Changing a nanobody against a deoR-type HTH protein: a worked series

The target is the HTH deoR-type domain-containing protein from a Flavobacteriia bacterium.

Target sequence: MYFLDKLNVLTQRLDAKYDVFKSKGRYLNERQKEIKEYLIINQPLKISDIAKRFENININTIKKDLQYMKKEQIIISVGKGKGTIYLIEKEK
Starting nanobody, the first reference, numbered sequentially along the chain: QVQLQESGGGLVQPGGSLRLSCAASGDISSIDFVGWYRQSPGKQRELVATILSSGDTHHVYSVKGRFTISRENAKNAWYLQMNSLKPEDTGVYYCHAGLDNGDNSWGQGTQVTVSS

Nothing here was measured: the structures and every effect on binding come from computer models.

1. What happens if two CDR2 residues change together, Leu52His + Thr57Val? Prediction: the candidate is about as likely to bind as the reference, by the model, so the reference stays. Leu52 packs on the target's strand residues Val78 and Ile85. His52 turns instead to the loop glycines Gly79 and Gly83, with a hydrogen bond to the backbone of Gly83. Residue 57 only grazes Val78 either way, and the binder's Leu47 loses its packing on Leu87. The new polar contact may roughly repay the lost greasy ones.

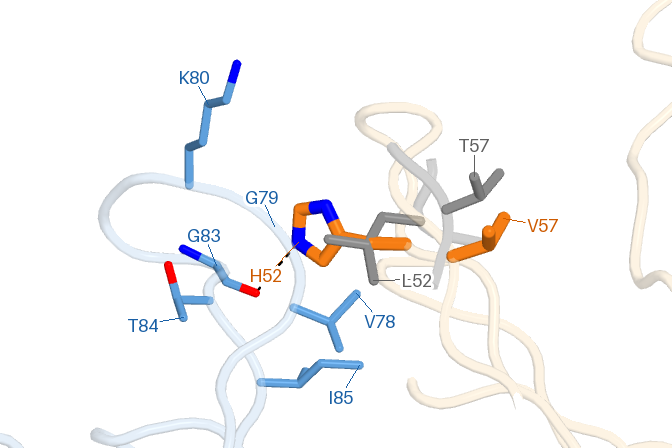
Close-up of Leu52His + Thr57Val, with the old side chains in gray, the new ones in orange and target residues, including Val78, Gly83 and Ile85, in blue. In every panel, a dashed line is a polar contact in that particular model; a bond that most other predictions lack is treated as absent in the text.

2. Can a bulkier, more basic pair serve in CDR2 and CDR3: Asp56His + Gly102Arg? Prediction: this candidate is less likely to bind, by the model, and the reference stays. Before the change, Asp56 lightly touches the target's Gly79 and Lys80, and Gly102 lightly touches Asp49. Afterwards the model cannot place either new side chain reliably. Arg102 has the right charge for Asp49, yet no dependable contact appears. Losing the acid at 56, close to Lys80, may be part of the cost.

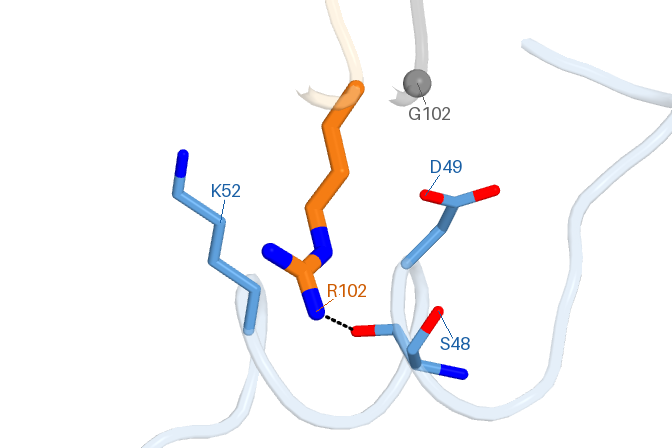
Close-up of Gly102Arg, with the target's Ser48, Asp49 and Lys52.

3. What does a larger aromatic in CDR2 do alongside a smaller, uncharged residue in CDR3: His58Trp + Asp100Ser? Prediction: the pair is predicted to improve binding, and this candidate becomes the new reference. His58 packs on Ile76 and Val78 and hydrogen-bonds to Glu89. Trp58 keeps all of that and also packs on Leu87 and Glu89. Residue 100 touches Lys46 only lightly before and after. Elsewhere, Leu47 moves from Leu87 to Pro44, and the backbone of Leu99 gains a hydrogen bond to Lys46. Tryptophan's broad aromatic surface probably suits this greasy strand patch, though the pair was tested together.

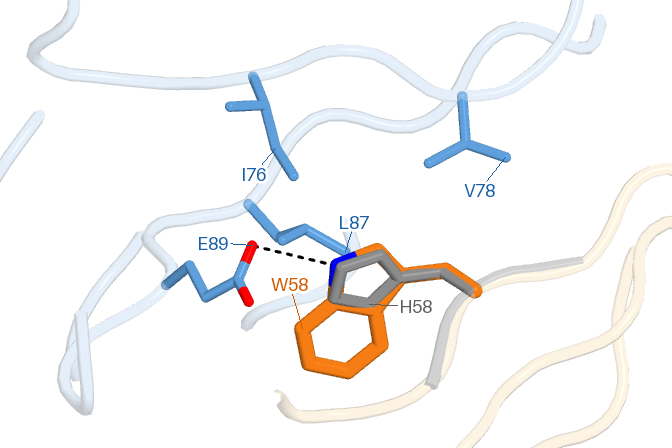
Close-up of His58Trp, the old binder laid onto the new pose, with the target's Ile76, Val78, Leu87 and Glu89.

4. Do two near look-alikes, Asp56Asn in CDR2 + Leu99Met in CDR3, work as well as the originals? Prediction: they are predicted to impair binding, so the reference is unchanged. Asp56 packs on Gly79, whereas Asn56 makes only slight contact with Gly79 and Val78. Met99 keeps the backbone hydrogen bond to Lys46, and Ser100 adds another, but Phe33 no longer packs on Lys46. Asparagine is nearly the same size as aspartate but uncharged, so the missing negative charge near Lys80 may matter.

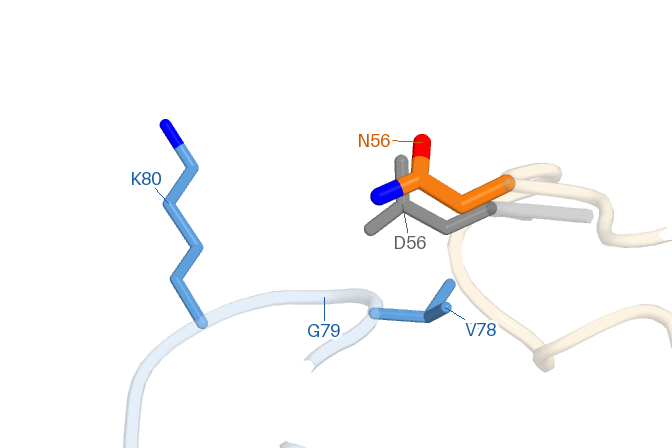
Close-up of Asp56Asn, with the target's Val78, Gly79 and Lys80.

5. How does the reference take a greasier CDR2 residue and a more polar CDR3 one, Thr57Val + Leu99Ser? Prediction: the candidate is much less likely to bind, by the model, and is set aside. Val57 still just brushes Val78, and Ser99 keeps the backbone hydrogen bond to Lys46. Tyr37 even gains packing on Pro44, and Asn101 a backbone hydrogen bond to Lys52, while Trp58 stops packing on Glu89. These contacts do not account for so large a drop. Thr57Val was part of a neutral pair earlier, which directs suspicion, not proof, towards Leu99Ser; serine's loss of greasy bulk may unsettle the loop.

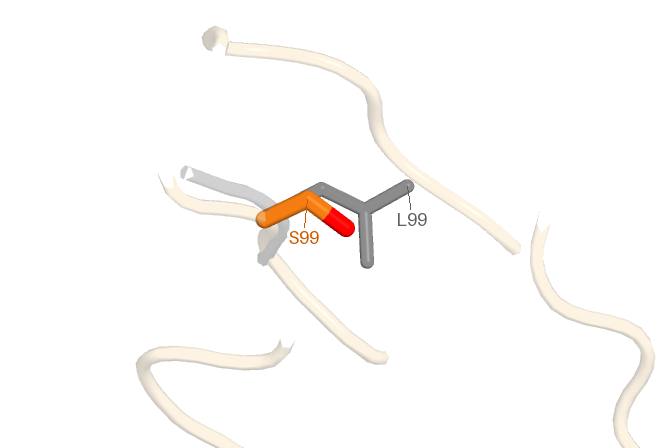
Close-up of Leu99Ser, the old binder laid onto the new pose, with no target residue close enough to be drawn.

6. Is a longer acid in CDR1 with a more rigid residue in CDR2, Asp32Glu + Leu52Pro, an acceptable exchange? Prediction: no, the pair is predicted to impair binding, and the reference stays. Glu32 keeps both the packing and the salt bridge that Asp32 makes with Lys46. Pro52 still packs on Val78 and Ile85, as Leu52 does. The contacts therefore leave the result unexplained; proline's stiff ring may strain the loop, but that is only a possibility.

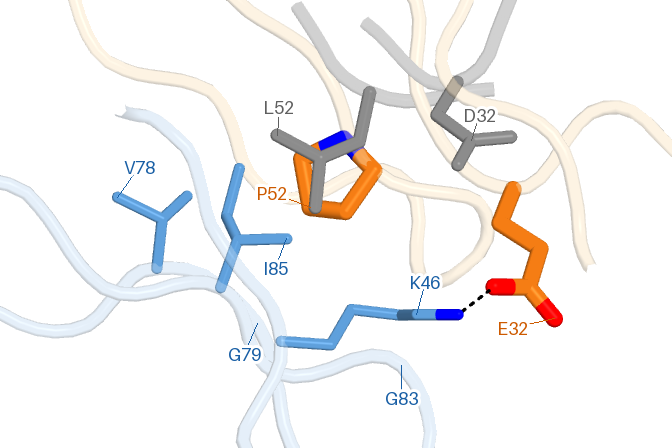
Close-up of Asp32Glu + Leu52Pro, with target residues including Lys46, Val78 and Ile85.

7. What follows from trimming an aromatic in CDR1 while adding an acid in CDR3: Phe33Leu + Gly102Asp? Prediction: by the model, this candidate is less likely to bind than the reference, which remains. Asp102 gains a salt bridge with Lys46 and both packing and a hydrogen bond with Ser48, but it also sits close to Asp49, which carries the same charge. Meanwhile Phe33, which packs on Pro44, Lys46 and Ile85, gives way to a leucine that only skims Pro44 and Ile85. Trp58 also loses Ile76. Leucine's smaller, non-aromatic side chain may cover this patch too thinly.

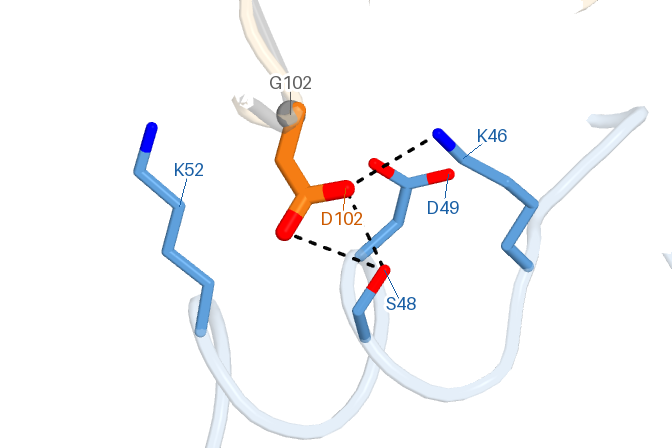
Close-up of Gly102Asp, the old binder laid onto the new pose, with the target's Lys46, Ser48, Asp49 and Lys52.

8. Could CDR3 use one acid and one greasy residue, Ser100Glu + Gly102Leu? Prediction: the change is predicted to impair binding, and the reference is kept. Glu100 finds no lasting contact, although Ser100 had lightly touched the oppositely charged Lys46. Leu102 packs on Asp49. Phe33 loses its packing on Lys46, and Leu99 its backbone hydrogen bond there. A greasy leucine against a charged aspartate is probably a poor match.

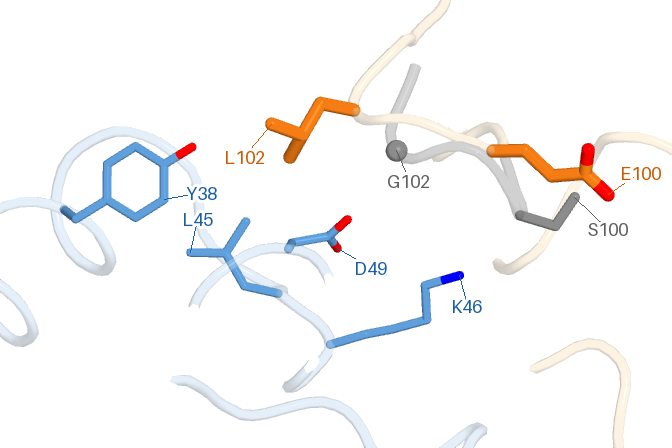
Close-up of Ser100Glu + Gly102Leu, with the target's Tyr38, Leu45, Lys46 and Asp49.

9. What if neighbouring CDR2 residues both become nonpolar, Asp56Leu + Thr57Ala? Prediction: binding is less likely, by the model, and the reference stands. Leu56 packs on Val78 where Asp56 packs on Gly79, and Ala57 gives up the slight touch that Thr57 has on Val78. The greasy pairing with Val78 does not rescue the candidate, perhaps because the negative charge near Lys80 is gone.

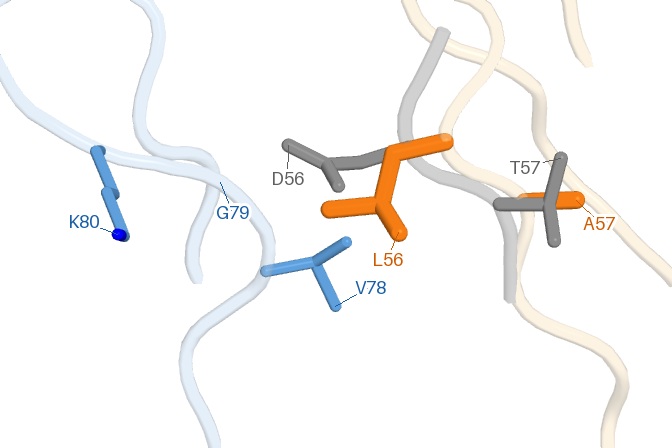
Close-up of Asp56Leu + Thr57Ala, with the target's Val78, Gly79 and Lys80.

10. What does returning to histidine in CDR2 do when paired with a small trim in CDR1, Ile28Val + Trp58His? Prediction: the pair is predicted to impair binding, so the reference does not change. Residue 28 has no lasting target contact in either form. His58 keeps Ile76, Val78 and the hydrogen bond to Glu89, but loses packing on Leu87 and Glu89. Leu47 swaps Pro44 for Leu87, and Ser100 gains a backbone hydrogen bond to Lys46. With residue 28 away from the target, the loss probably reflects histidine's smaller ring covering less surface.

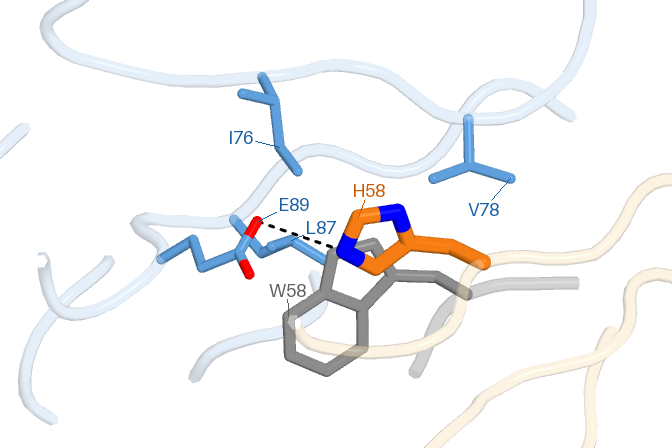
Close-up of Trp58His, with the target's Ile76, Val78, Leu87 and Glu89.

11. Can flexible and branched greasy side chains serve in CDR2, Thr50Ile + Trp58Met? Prediction: the candidate is less likely to bind, by the model, and the reference holds. Ile50 keeps Ile85 and adds Pro44. Met58 still packs on Ile76, Val78 and Glu89, but loses Leu87 and the hydrogen bond to Glu89. Phe33 also lets go of Lys46 and Leu47 of Pro44, while Ser100 gains a backbone hydrogen bond to Lys46. Methionine is greasy enough for the strands but poorly suited to replacing tryptophan's hydrogen bond, a likely part of the cost.

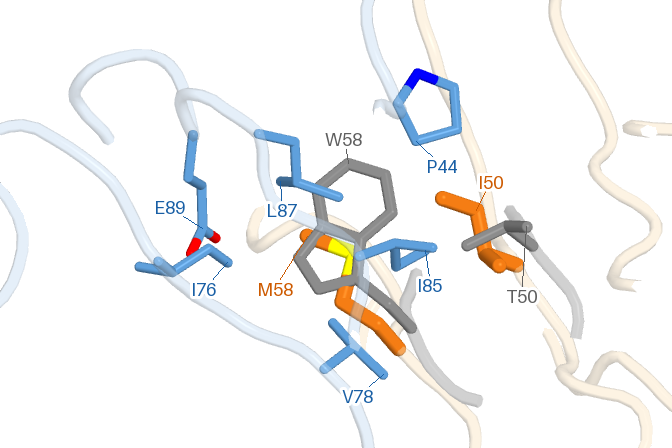
Close-up of Thr50Ile + Trp58Met, with target residues including Pro44, Ile85, Leu87 and Glu89.

12. What comes of shrinking a CDR2 residue while giving CDR3 a polar side chain, Leu52Ala + Gly102Asn? Prediction: the pair is predicted to improve binding by a large margin, and the candidate becomes the new reference. Ala52, though smaller, still packs on Val78 and Ile85. Gly102 had only light contact with Lys46 and Asp49; Asn102 hydrogen-bonds to Ser48 and Asp49 and packs on Ser48 and Lys52. Leu47 gains Gln43 and Thr50 gains Pro44, while Trp58 loses packing on Glu89. Asparagine's polar, uncharged side chain seems well matched to this helix, but the two changes are not separated.

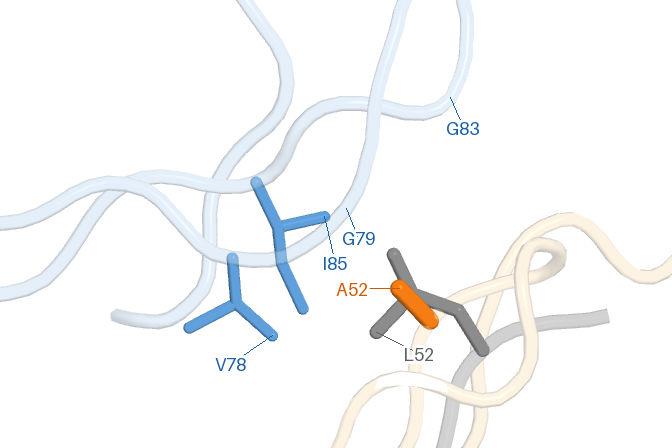
Close-up of Leu52Ala, with the target's Val78, Gly79, Gly83 and Ile85.

13. Does the new reference tolerate a greasier CDR2 residue and a bare CDR3 position, Thr50Ile + Leu99Gly? Prediction: this is far less likely to bind, by the model, and the reference stays. Ile50 keeps Pro44 but trades Ile85 for Leu87. Gly99 loses the backbone hydrogen bond to Lys46, keeping only a faint touch. Phe33 loses Lys46, Ala52 loses Val78, and Tyr37's side chain loses its hydrogen bond to the backbone of Gln43. Glycine's flexibility may loosen the loop.

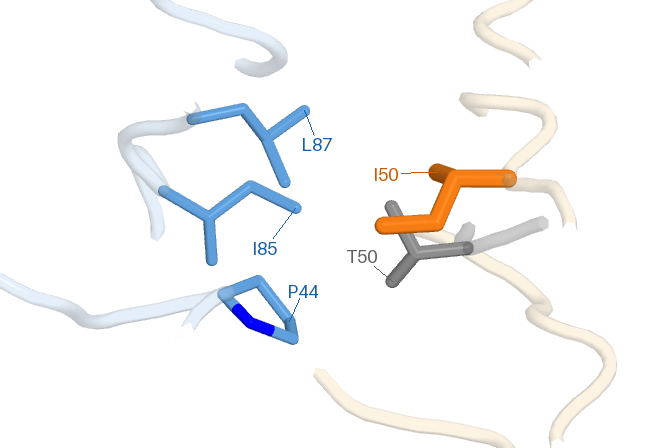
Close-up of Thr50Ile, with the target's Pro44, Ile85 and Leu87.

14. How sensitive is the far end of CDR3 to two conservative changes, Asn101Thr + Asp103Glu? Prediction: the effect on binding is predicted to be negligible, and the reference is retained. Thr101 touches Lys52 as lightly as Asn101 does, and Glu103 drops the slight contact that Asp103 has with it. Neither position bears much of the interface, which probably explains the indifference.

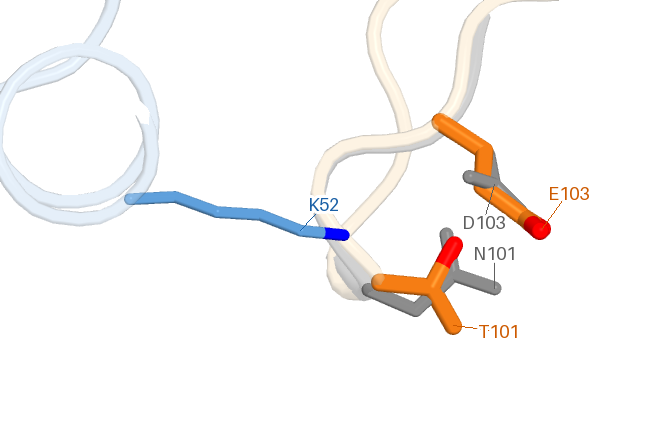
Close-up of Asn101Thr + Asp103Glu, with the target's Lys52.

15. Can CDR1 take a rigid residue while CDR3 takes a greasy one, Phe33Pro + Asn102Val? Prediction: the pair is predicted to impair binding severely, and the reference stays. The whole pose shifts. Pro33 leaves Pro44 and Lys46 for Val78, Gly79 and Gly83, keeping Ile85. Val102 has no lasting contact, so the links to Ser48, Asp49 and Lys52 vanish. Asp32 loses Lys46 and Tyr37 loses Gln43, while Thr50 gains Val78. Valine's side chain cannot form asparagine's hydrogen bonds, which may be one cause.

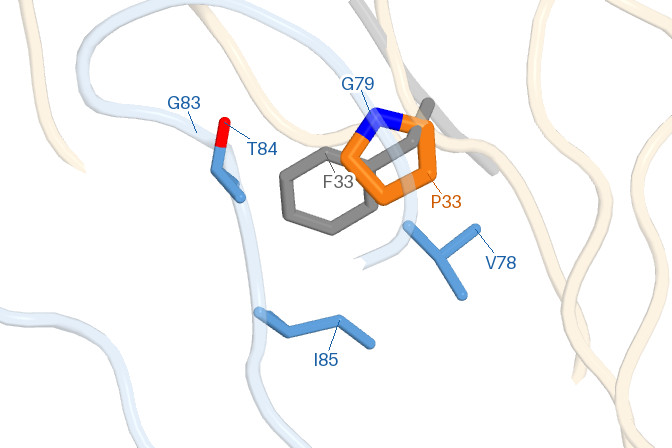
Close-up of Phe33Pro, the old binder laid onto the new pose, with target residues including Val78, Gly83 and Ile85.

16. Would an acid suit CDR1 if CDR3 also gets a shorter greasy residue, Phe33Glu + Leu99Val? Prediction: by the model, binding becomes much less likely, and the reference remains. Phe33 packs on Pro44, Lys46 and Ile85, and Leu99 makes a backbone hydrogen bond to Lys46; neither replacement is placed with any certainty. Lys46 might welcome an acid, but a charged side chain is probably ill suited to Pro44 and Ile85.

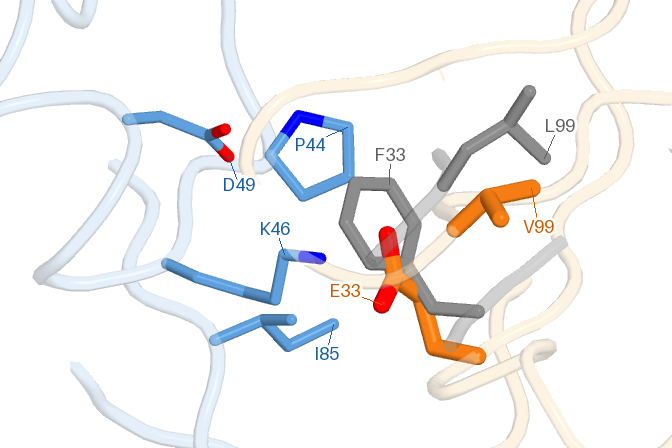
Close-up of Phe33Glu + Leu99Val, with the target's Pro44, Lys46, Asp49 and Ile85.

17. How do two smaller side chains fare, Phe33Val in CDR1 + Ala52Gly in CDR2? Prediction: they are predicted to impair binding strongly, so the reference is unchanged. Again the pose moves. Val33 packs on Val78 and Ile85 but leaves Pro44 and Lys46, and Gly52 only grazes Val78 and Gly79. Asp32 exchanges its Lys46 salt bridge for packing on Gly83, and Tyr37 loses Gln43. Thr50 and Asp56 both gain Val78, without rescuing the candidate. Valine may be too small to hold the original pose.

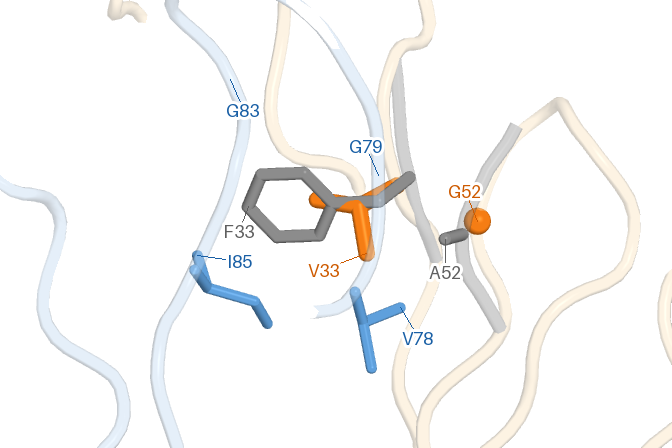
Close-up of Phe33Val + Ala52Gly, the old binder laid onto the new pose, with the target's Val78, Gly79, Gly83 and Ile85.

18. Is there room in CDR2 for more greasy bulk, Asp56Val + Thr57Trp? Prediction: the candidate is far less likely to bind, by the model, and the reference stays. Val56 keeps Gly79 and adds Val78, but Trp57, for all its size, touches Val78 no more than threonine did. Ala52 loses both Val78 and Ile85, and Trp58 loses its hydrogen bond to Glu89. The bulky Trp57 may disturb its neighbours.

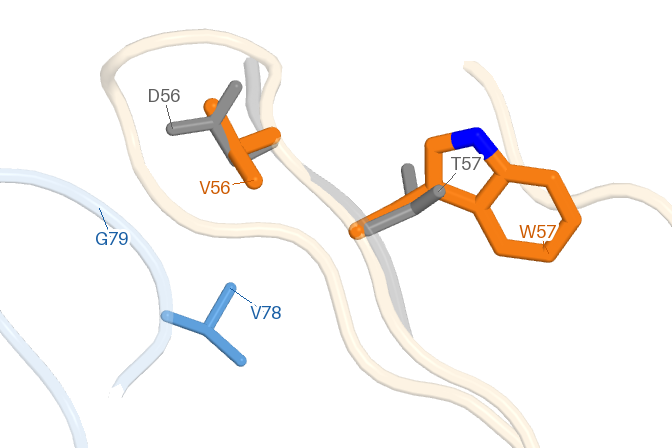
Close-up of Asp56Val + Thr57Trp, with the target's Val78 and Gly79.

19. What if CDR2 receives an acid and a larger greasy residue, Ala52Glu + Ser54Leu? Prediction: a large loss of binding is predicted, and the reference stays. The pose shifts once more. Glu52 keeps Val78 but loses Ile85, and Leu54 loses Ser54's faint contact with Gly79 and Lys80. Asp32 gives up Lys46 for a hydrogen bond to the backbone of Lys80, and Phe33 leaves Pro44 for Val78 and Gly79. A charged glutamate is probably unwelcome beside Val78 and Ile85.

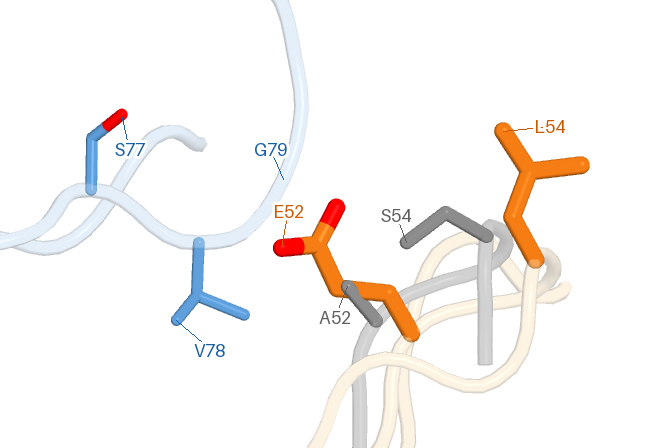
Close-up of Ala52Glu + Ser54Leu, the old binder laid onto the new pose, with the target's Ser77, Val78 and Gly79.

The best design is the reference set in paragraph 12. It carries Leu52Ala, His58Trp, Asp100Ser and Gly102Asn, and is predicted to be far more likely to bind than the starting nanobody.

Final nanobody: QVQLQESGGGLVQPGGSLRLSCAASGDISSIDFVGWYRQSPGKQRELVATIASSGDTWHVYSVKGRFTISRENAKNAWYLQMNSLKPEDTGVYYCHAGLSNNDNSWGQGTQVTVSS

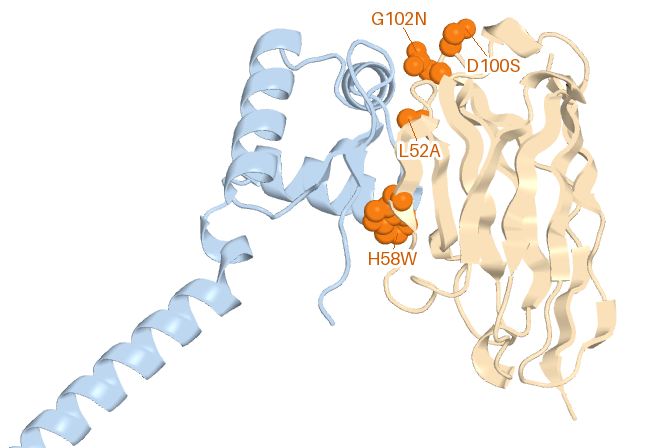
The whole final complex, with the target in pale blue, the binder in pale orange and the side chains that differ from the start as orange spheres.

What this target wants from a binder

The predictions favor a broad aromatic at binder position 58, where tryptophan covers the target's Ile76, Val78 and Leu87 and hydrogen-bonds to Glu89; histidine and methionine cover less. Position 33 favors phenylalanine against Pro44, Lys46 and Ile85. Leucine, proline, valine and glutamate all came in losing pairs.

Beside Val78 and Ile85, position 52 seems to want a small, greasy residue. Alanine came in a winning pair, while glycine, proline and glutamate came in losing ones. At position 102, asparagine reaches the polar helix residues Ser48, Asp49 and Lys52; arginine, aspartate, leucine and valine came with losses.

Negative charge also has its places. Asp32 pairs with Lys46, a contact lost whenever the pose shifted, and Asp56 sits near Lys80, where every replacement came with a loss. Leu99 is best kept, although its contact with Lys46 runs through the backbone. Positions 101 and 103 look more forgiving.

The predictions advise against acids facing the greasy strands, extra bulk at 57 and shrinking Phe33. Since changes came in pairs, these remain leanings, not proofs, for any single position.